The target is a Putative Se/S carrier protein-like domain-containing protein from Oscillospiraceae, possibly one domain of it.

Target sequence: MERPMILVSSITYALKGRDLLLSYRISSFVERIPHLSKQTGCGYALYVPKKTDEAETILKEAGIRVLGREKRASTI

Starting antibody Fv, heavy then light chain, each numbered sequentially: VH: QVQLEQSGAEVKKPGSSVKVSCKASGPNFSRGFISWVRQAPGQGLEWMGRIIPVLDMANYAQKFQGRVTFTADKSTATSYMELRSLKSEDTAVYYCARRDPRKFSLGMDVWGLGTTVTVSS VL: DIVMTQSPLSLPVIPGEPASISCRSSQSLLDSKGNNFLDWYLQKPGQSPQLLIYLASNRASGVPDRFSGSGSGTDFTLTISRVEAEDVGVYYCLQATFTPPYTFGGGTKLEIK

This is the structural model for those sequences.
Amino acid sequence: MERPMILVSSITYALKGRDLLLSYRISSFVERIPHLSKQTGCGYALYVPKKTDEAETILKEAGIRVLGREKRASTI
Amino acid sequence: QVQLEQSGAEVKKPGSSVKVSCKASGPNFSRGFISWVRQAPGQGLEWMGRIIPVLDMANYAQKFQGRVTFTADKSTATSYMELRSLKSEDTAVYYCARRDPRKFSLGMDVWGLGTTVTVSS
Amino acid sequence: DIVMTQSPLSLPVIPGEPASISCRSSQSLLDSKGNNFLDWYLQKPGQSPQLLIYLASNRASGVPDRFSGSGSGTDFTLTISRVEAEDVGVYYCLQATFTPPYTFGGGTKLEIK
Repeated sequence: MERPMILVSSITYALKGRDLLLSYRISSFVERIPHLSKQTGCGYALYVPKKTDEAETILKEAGIRVLGREKRASTI
Repeated sequence: QVQLEQSGAEVKKPGSSVKVSCKASGPNFSRGFISWVRQAPGQGLEWMGRIIPVLDMANYAQKFQGRVTFTADKSTATSYMELRSLKSEDTAVYYCARRDPRKFSLGMDVWGLGTTVTVSS
Repeated sequence: DIVMTQSPLSLPVIPGEPASISCRSSQSLLDSKGNNFLDWYLQKPGQSPQLLIYLASNRASGVPDRFSGSGSGTDFTLTISRVEAEDVGVYYCLQATFTPPYTFGGGTKLEIK
């Protein structure tokens, strides 16, 4: 039902994060998060359906700035 | 098993550069973080920095910032450490080692055999 | 940089007896999830280093049960319950938190009396 999302600071980090996670055979999808805050505007996240905690650890160890976690409802 | 094969020993003059290779073989070689660690004669281990080959992203210990460059060639599964402006104090054995974060920090679980670099006039 | 201090510098032992090696860090290695980012390595004479313990207390694959790691925060111990002749070499701790640089301790040379 809910989709685990790892918030990242930029589209560049989201794309690098996805590529890194794929090399560890962890599937992820880049998603734009509308209206993250007034200061940042839109944000970016990686939807990581499986092994989300391991993925977050891998991203952090690589120096990819993780802003936090969020869960989002599935579309239909 | 993952194995790391390093290039052969080198003798260098002060002021020159050296480039040591580290070739990975076996499954999942692209998943690791490659660290470079050196050991001067009779001394302890010194961490020089690491590279993430899949992203071509490197971090260097402050002591080596500006003198060392790490690169990776994913098509050959080979990482490189180039140390420039060599001094006699750079005489050491240089190791590459893999760190696989998949199991949440497994440490450097695979090590090369080391490459001896001797800097003398 | 996080400073790692090992003691003792040299540790002569009699085979069959226990040994302990201490490692202290200048900053806590404990994260908010309860993990301690401290590794132990052994470098036998003439060999590359080998991983013994990761995350302060987990034995690496193939490491005998006589090796154990303990401690948390800034104070860590490697214990060998019954020293064997093949255990001679230099033991290093390493802090490997998320933010480089990683730093080694100065090493502890384990020798047979």

Every structure and every effect on binding described here is computed, a reasonable guess from a prediction model and not a measurement.

## Step 1: heavy 33 and 102

The substitutions are heavy Phe33 to Thr, in CDR-H1, and heavy Arg102 to Lys, in CDR-H3. Together they are predicted to weaken binding, and the incumbent stays. Before the change, Phe33 lies against the target's Glu61 and Ala62, and Arg102 against the target's Tyr24. Afterward the model no longer settles on one way of docking, so no new contacts can be read. A likely factor is the loss of aromatic surface at 33, since Lys keeps the positive charge at 102, but the pair is not separated.

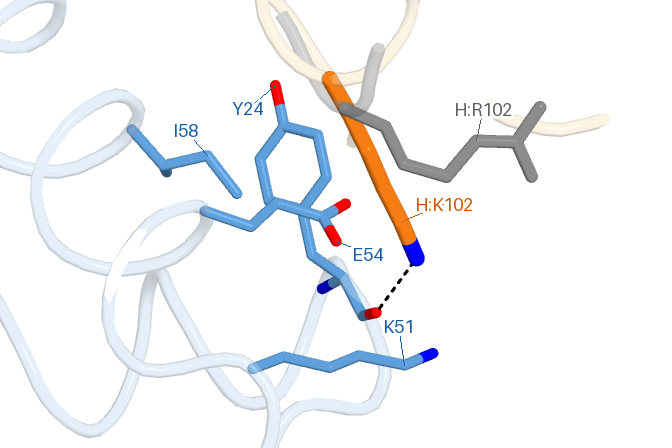
Close-up of heavy Arg102 to Lys, with the old side chain in gray, the new one in orange and the target's Tyr24, Lys51, Glu54 and Ile58 in blue. Each close-up shows one of several predicted models, with close polar atoms joined by dashes; a bond that most other predictions lack is treated as absent in the text.

## Step 2: heavy 54 and light 98

Next come heavy Val54 to Ile, in CDR-H2, and light Phe98 to His, in CDR-L3. Computed binding goes down, so neither is kept. In the incumbent, Val54 touches the target's Leu20, while light Phe98 covers the target's Lys60 and Glu61. With both replaced, the predicted placement is again too uncertain to read. Swapping a greasy ring for a smaller, more polar one may cost contact at light 98; what Ile54 contributes is unknown.

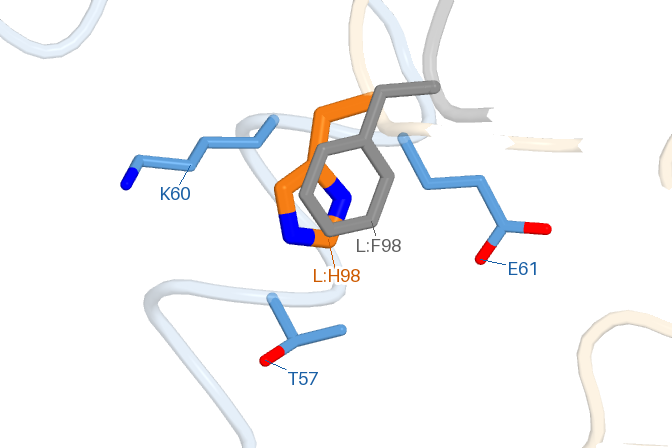
Close-up of light Phe98 to His, with the target's Thr57, Lys60 and Glu61.

## Step 3: heavy 100 and 102

Two CDR-H3 substitutions are tried: heavy Asp100 to Leu and heavy Arg102 to Ser. The calculation sees essentially no change in binding, and the incumbent is retained. Residue 100 sits at the edge of the interface, making only marginal contact with the target's Tyr24 as Asp or as Leu. Arg102 rests on Tyr24, whereas Ser102 only grazes the target's Glu54. Heavy Pro101 gains contact with the target's Glu61, which may offset the shorter side chain next door.

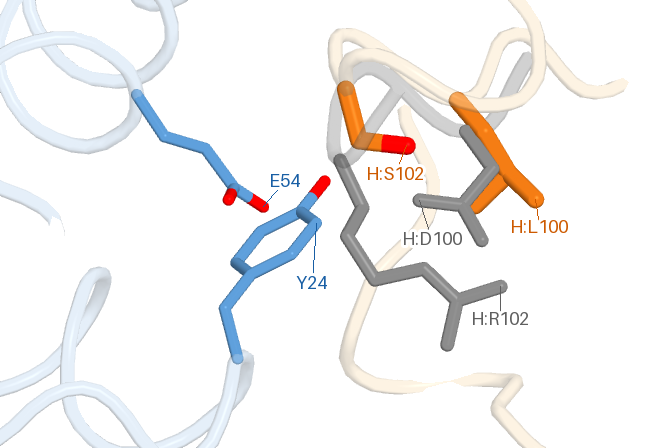
Close-up of heavy Arg102 to Ser and heavy Asp100 to Leu, with the target's Tyr24 and Glu54.

## Step 4: heavy 52 and 104

Here heavy Ile52 becomes Phe, in CDR-H2, and heavy Phe104 becomes Pro, in CDR-H3. The pair is disfavored by the calculation and goes no further. Ile52 had been in contact with the target's Ala62, and Phe104 with the target's Thr57. No dependable docked arrangement follows, so the contacts cannot show what fails. One plausible reading is that 52 has little room for a bulkier ring and 104 misses its aromatic one, but either change alone could be responsible.

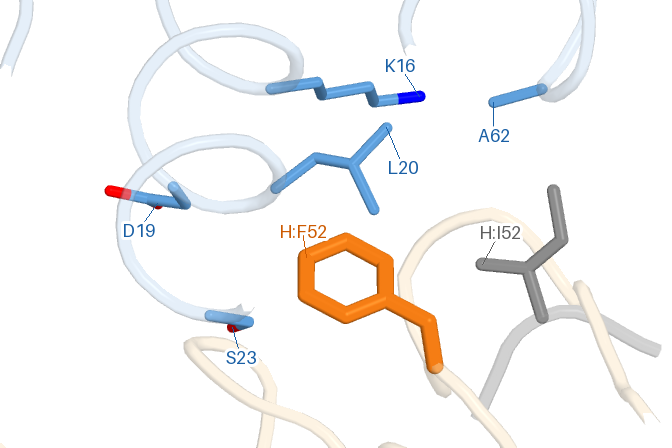
Close-up of heavy Ile52 to Phe, with the target's Lys16, Asp19, Leu20, Ser23 and Ala62.

## Step 5: heavy 55 and 100

This step combines heavy Leu55 to Ile, in CDR-H2, with heavy Asp100 to Leu, in CDR-H3. Predicted affinity increases by a large margin, and the design carrying both becomes the incumbent. Leu55 touches the target's Lys16 and Leu20; Ile55 keeps those contacts, adds the target's Asp19, and its backbone hydrogen-bonds to Lys16. Residue 100 still makes only slight contact with Tyr24. Elsewhere, the side chains of heavy Arg31 and Arg50 gain hydrogen bonds to the target's backbone at Ser23 and Ala62, and heavy Pro101 reaches Glu61. The new contacts at 55 suggest that Ile fits this patch well, though Leu100 may also help.

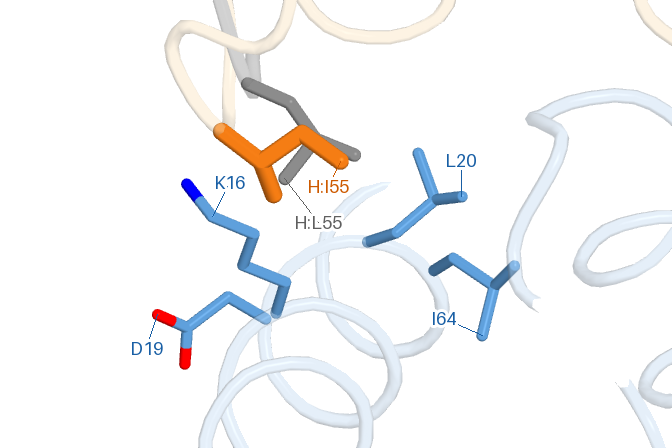
Close-up of heavy Leu55 to Ile, with the target's Lys16, Asp19, Leu20 and Ile64.

## Step 6: heavy 104 and light 98

The substitutions are heavy Phe104 to Ser and light Phe98 to Asp. The result is predicted to bind more weakly, and the incumbent stands. Phe104 now lies on the target's Tyr24, a contact Ser104 does not hold. At light 98, Phe spans Lys60 and Glu61, while Asp touches only Lys60. Heavy Val54 also loses the target's Leu20. Two aromatic side chains have given way to small polar or charged ones, and an acid beside Glu61 is probably unwelcome.

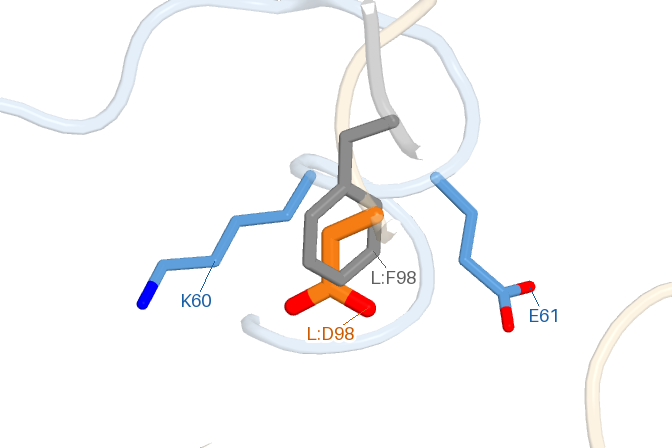
Close-up of light Phe98 to Asp, with the target's Lys60 and Glu61.

## Step 7: heavy 102 and 103

Neighboring CDR-H3 residues change together: heavy Arg102 to Leu and heavy Lys103 to Thr. Predicted binding is nearly unchanged, so the incumbent is kept. Arg102 had been lying against the target's Glu61; Leu102 moves to Thr57, with its backbone hydrogen-bonding to Glu61. Lys103 touches Glu54, and Thr103 touches both Glu54 and Thr57. Heavy Pro101 gives up its contact with Glu61. Gains and losses seem to balance, which suggests that neither positive charge is essential here.

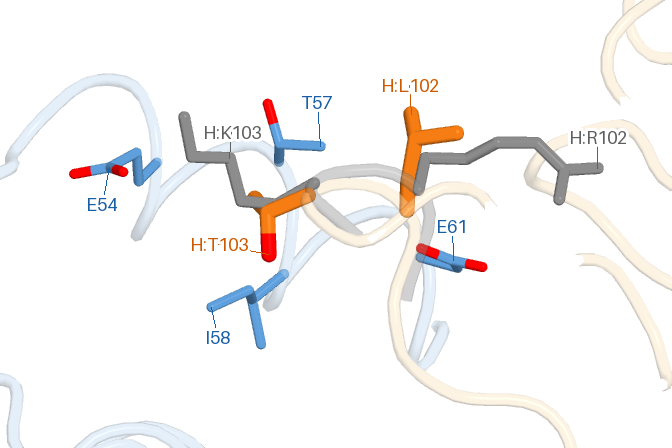
Close-up of heavy Arg102 to Leu and heavy Lys103 to Thr, with the target's Glu54, Thr57, Ile58 and Glu61.

## Step 8: heavy 31 and light 98

Heavy Arg31 to Leu, in CDR-H1, is paired with light Phe98 to Leu. Computed binding holds about level, and neither substitution is adopted. Arg31 hydrogen-bonds to the target's backbone at Ser23 and lies on Tyr24, but it also sits near the target's Arg25, a like charge. Leu31 keeps no lasting contact. Light Leu98 holds Glu61 but loses Lys60. Heavy Arg50, Ile55 and Pro101 each lose a contact too, while heavy Met57 gains Lys16. Relief from the Arg25 repulsion may compensate in part; otherwise the contacts do not explain so even a result.

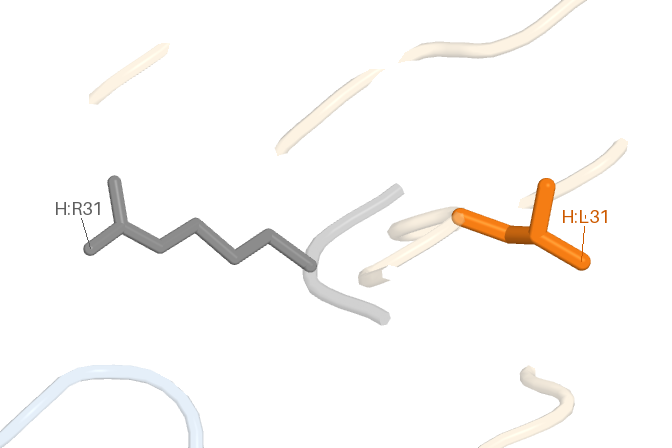
Close-up of heavy Arg31 to Leu, the old binder laid onto the new pose, with no target residue close enough to be drawn.

## Step 9: heavy 57 and 104

Heavy Met57 to Trp, in CDR-H2, joins heavy Phe104 to Leu. The pair is predicted to weaken binding, leaving the incumbent in place. Met57 makes light contact with the target's Tyr13, Lys16, Ala62, Gly63 and Ile64; Trp57 presses more firmly on Tyr13, Lys16 and Ile64. Leu104 leaves Tyr24 for Thr57, and heavy Arg102 gains a side-chain hydrogen bond to Tyr24's backbone. More contact at 57 does not bring a better prediction. Losing the aromatic ring beside Tyr24 is one possible reason.

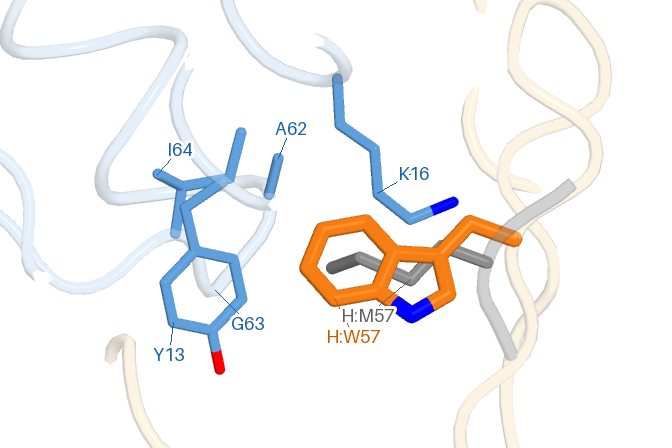
Close-up of heavy Met57 to Trp, with the target's Tyr13, Lys16, Ala62, Gly63 and Ile64.

## Step 10: heavy 55 and light 98

Now heavy Ile55 is changed to Phe and light Phe98 to Tyr. Computed binding goes down sharply, and both are dropped. Ile55 had been touching Lys16, Asp19 and Leu20, with its backbone bonded to Lys16, while light Phe98 covered Lys60 and Glu61. The model loses its grip on how the pair docks, so nothing replaces those contacts on paper. Since Tyr differs from Phe by only a hydroxyl, the bulky ring at 55 is the likelier culprit, though this step does not prove it.

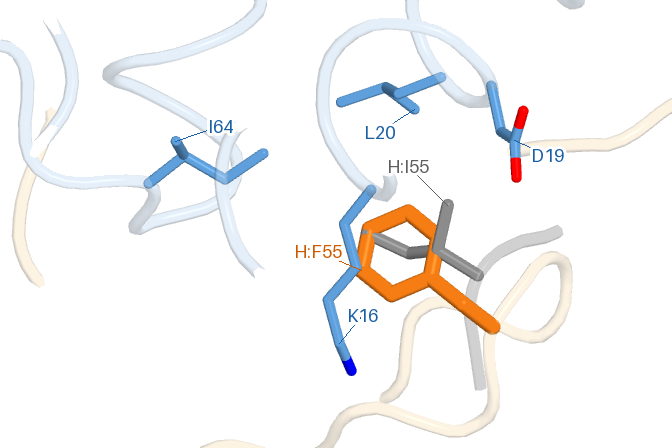
Close-up of heavy Ile55 to Phe, with the target's Lys16, Asp19, Leu20 and Ile64.

## Step 11: heavy 103 and light 37

Heavy Lys103 to Pro, in CDR-H3, is tested with light Phe37 to Leu, in CDR-L1. The combination is favored by the calculation, and both substitutions enter the incumbent. Lys103 and Pro103 alike touch the target's Glu54, and light 37 has no lasting target contact in either form. Heavy Phe104 gains Glu54, while heavy Arg31 loses its hydrogen bond to Ser23's backbone. Proline's rigidity may steady the loop beside Phe104, but the contacts give only weak support for that, and light Leu37 may matter indirectly.

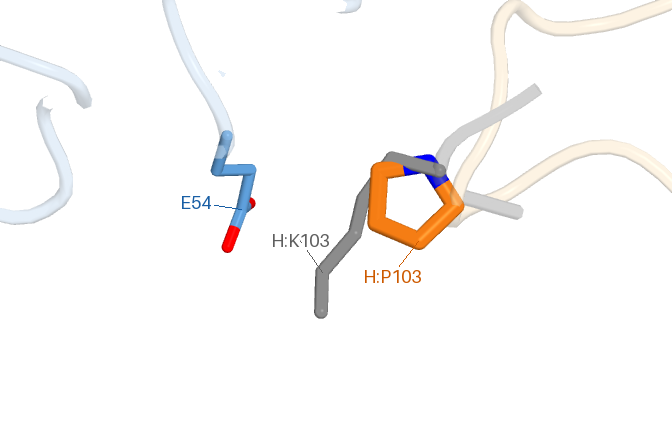
Close-up of heavy Lys103 to Pro, with the target's Glu54.

## Step 12: heavy 32 and 99

The substitutions are heavy Gly32 to Ser, in CDR-H1, and heavy Arg99 to Lys, in CDR-H3. The new design is predicted to bind more tightly and becomes the incumbent with both in place. Lys99 preserves Arg99's salt bridge with the target's Glu61, so the charge pairing survives. Gly32 only brushes Tyr24, and Ser32 has no steady contact. Arg31 regains its hydrogen bond to Ser23's backbone, and Arg102 reaches Thr57. These nearby gains may account for the improvement, but not for which substitution brings it.

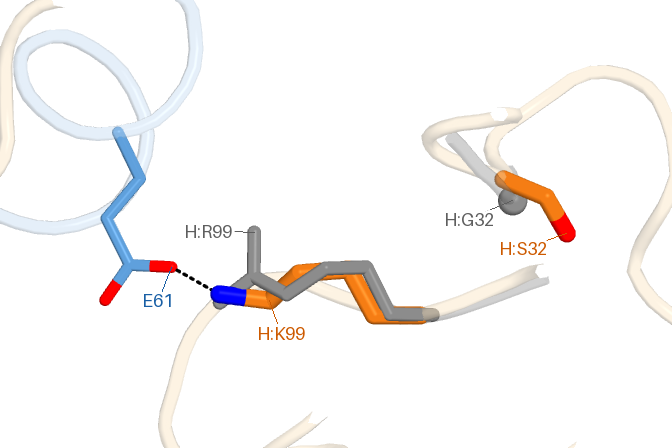
Close-up of heavy Arg99 to Lys and heavy Gly32 to Ser, with the target's Glu61.

## Step 13: heavy 106 and light 100

Heavy Leu106 to Phe, in CDR-H3, is tried with light Pro100 to Leu, in CDR-L3. Predicted affinity barely moves, and the incumbent remains. Residue 106 has no steady contact with the target as Leu or as Phe. Light Pro100 only skims the target's Gly63, and Leu100 loses even that. Both positions appear to lie outside the working interface, which fits the flat result.

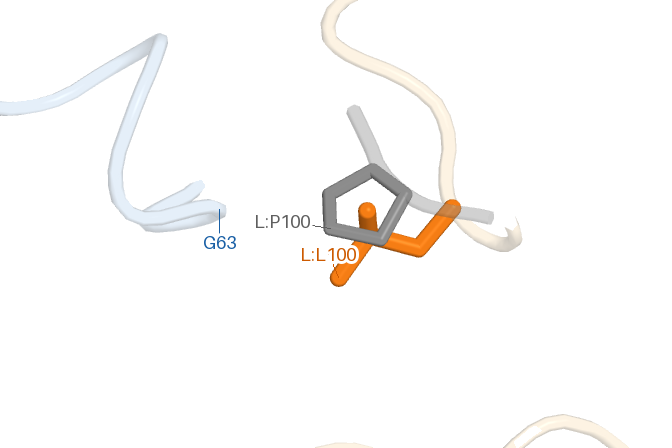
Close-up of light Pro100 to Leu, with the target's Gly63.

## Step 14: heavy 101 and 104

Two CDR-H3 residues change: heavy Pro101 to Thr and heavy Phe104 to Val. Predicted affinity decreases severely, and the incumbent is untouched. Pro101 lies against the target's Tyr24, Ile58 and Glu61; Thr101 keeps only a hydrogen bond to Tyr24. Phe104 touches Tyr24 and Glu54, and Val104 holds neither. Arg31 loses its bond to Ser23, and Arg102 its contact with Thr57 and its backbone bond to Glu61. Losing nonpolar surface at both positions probably weakens the whole loop's hold, with the shares unknown.

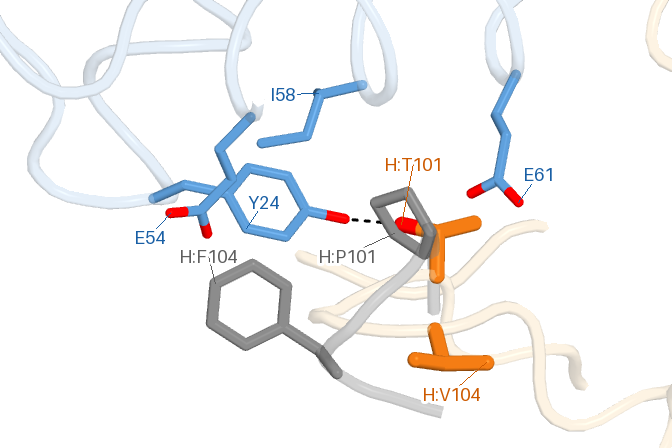
Close-up of heavy Pro101 to Thr and heavy Phe104 to Val, with the target's Tyr24, Glu54, Ile58 and Glu61.

## Step 15: heavy 31 and 57

Heavy Arg31 to Ile is combined with heavy Met57 to Val. The calculation disfavors the pair, so the incumbent carries on. Ile31 still touches Tyr24 and keeps the backbone hydrogen bond there, but loses Ser23 and the side-chain bond to its backbone. Met57 reaches Tyr13, Lys16 and Ile64; the shorter Val57 reaches only Lys16. Heavy Ile55 also loses Asp19. Reduced reach at both positions is a reasonable explanation.

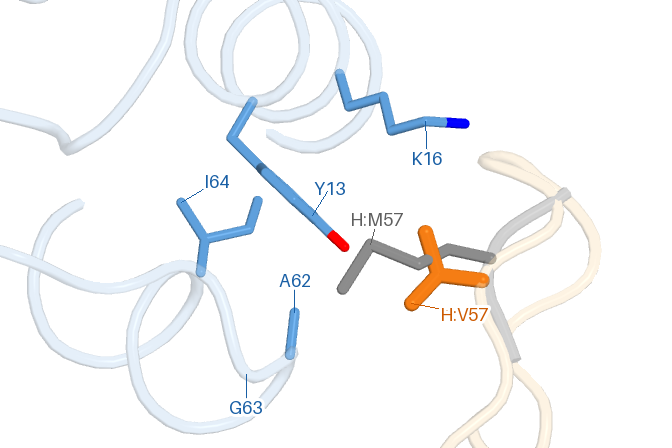
Close-up of heavy Met57 to Val, with the target's Tyr13, Lys16, Ala62, Gly63 and Ile64.

## Step 16: heavy 100 and light 98

This step pairs heavy Leu100 to Ile with light Phe98 to Tyr. It is predicted to bind more weakly, and neither substitution is carried forward. Light Tyr98 touches Lys60 and Glu61 just as Phe98 does. Ile100 keeps a faint contact with Tyr24 but loses one with Glu61. Farther away, Arg31 leaves Ser23 and comes near the like-charged Arg25, Met57 loses Ile64, and Pro101 loses Ile58. These scattered losses fit the weaker prediction, without showing which substitution sets them off.

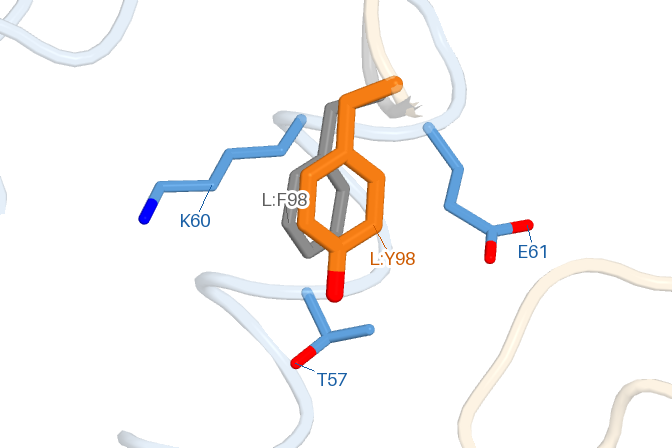
Close-up of light Phe98 to Tyr, with the target's Thr57, Lys60 and Glu61.

## Step 17: heavy 104 and light 98

Heavy Phe104 to Leu returns, this time with light Phe98 to Leu. Computed binding goes down, and the incumbent is unchanged. Leu104 stays on Tyr24 but gives up Glu54. Light Leu98 still touches Lys60 and Glu61 and adds a backbone-to-backbone hydrogen bond with Glu61. That extra bond does not rescue the pair; the loss of aromatic surface at one or both positions may outweigh it.

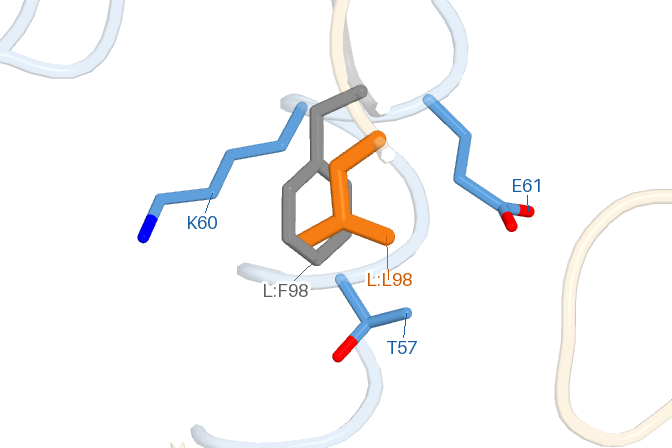
Close-up of light Phe98 to Leu, with the target's Thr57, Lys60 and Glu61.

## The design that stands

The best design overall is the one from step 12, predicted to bind far more tightly than the start. It carries heavy Gly32 to Ser, Leu55 to Ile, Arg99 to Lys, Asp100 to Leu and Lys103 to Pro, plus light Phe37 to Leu.

Final design, heavy then light chain: VH: QVQLEQSGAEVKKPGSSVKVSCKASGPNFSRSFISWVRQAPGQGLEWMGRIIPVIDMANYAQKFQGRVTFTADKSTATSYMELRSLKSEDTAVYYCARKLPRPFSLGMDVWGLGTTVTVSS VL: DIVMTQSPLSLPVIPGEPASISCRSSQSLLDSKGNNLLDWYLQKPGQSPQLLIYLASNRASGVPDRFSGSGSGTDFTLTISRVEAEDVGVYYCLQATFTPPYTFGGGTKLEIK

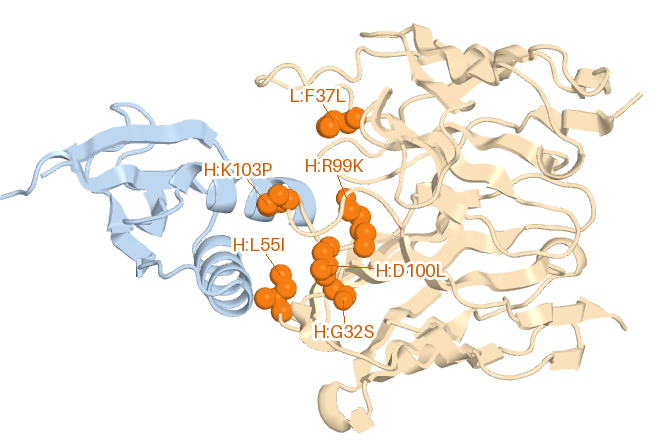
The whole final complex, with the target in pale blue, the binder in pale orange and the side chains that differ from the start as orange spheres.

## What this target wants from a binder

The predictions favor a mostly nonpolar heavy-chain surface with a few well-placed positive charges. In CDR-H2, a mid-sized branched side chain at 55 suits the patch formed by the target's Lys16, Asp19 and Leu20: Ile does well and Phe badly, though both come with partners. Met57 looks better than a larger Trp or a shorter Val, again only in pairs.

In CDR-H3, a positive charge at 99 answers the target's Glu61, and Lys serves as well as Arg. Pro101 and Phe104 are best left alone: every replacement at 104 comes with a weaker prediction, and the one at 101 falls in a severe loss, though always alongside another change. Position 102 is more forgiving, since Ser and Leu both appear in pairs that hold level.

In CDR-H1, Phe33 seems worth keeping, on one paired test. Arg31 makes useful bonds near the target's Ser23 and Tyr24, but its value is uncertain: Leu comes out level, Ile worse. On the light chain, Phe98 covers Lys60 and Glu61, and no substitute improves on it. The predictions advise against an acid there, beside Glu61, and against trading aromatic surface for small polar groups across this interface.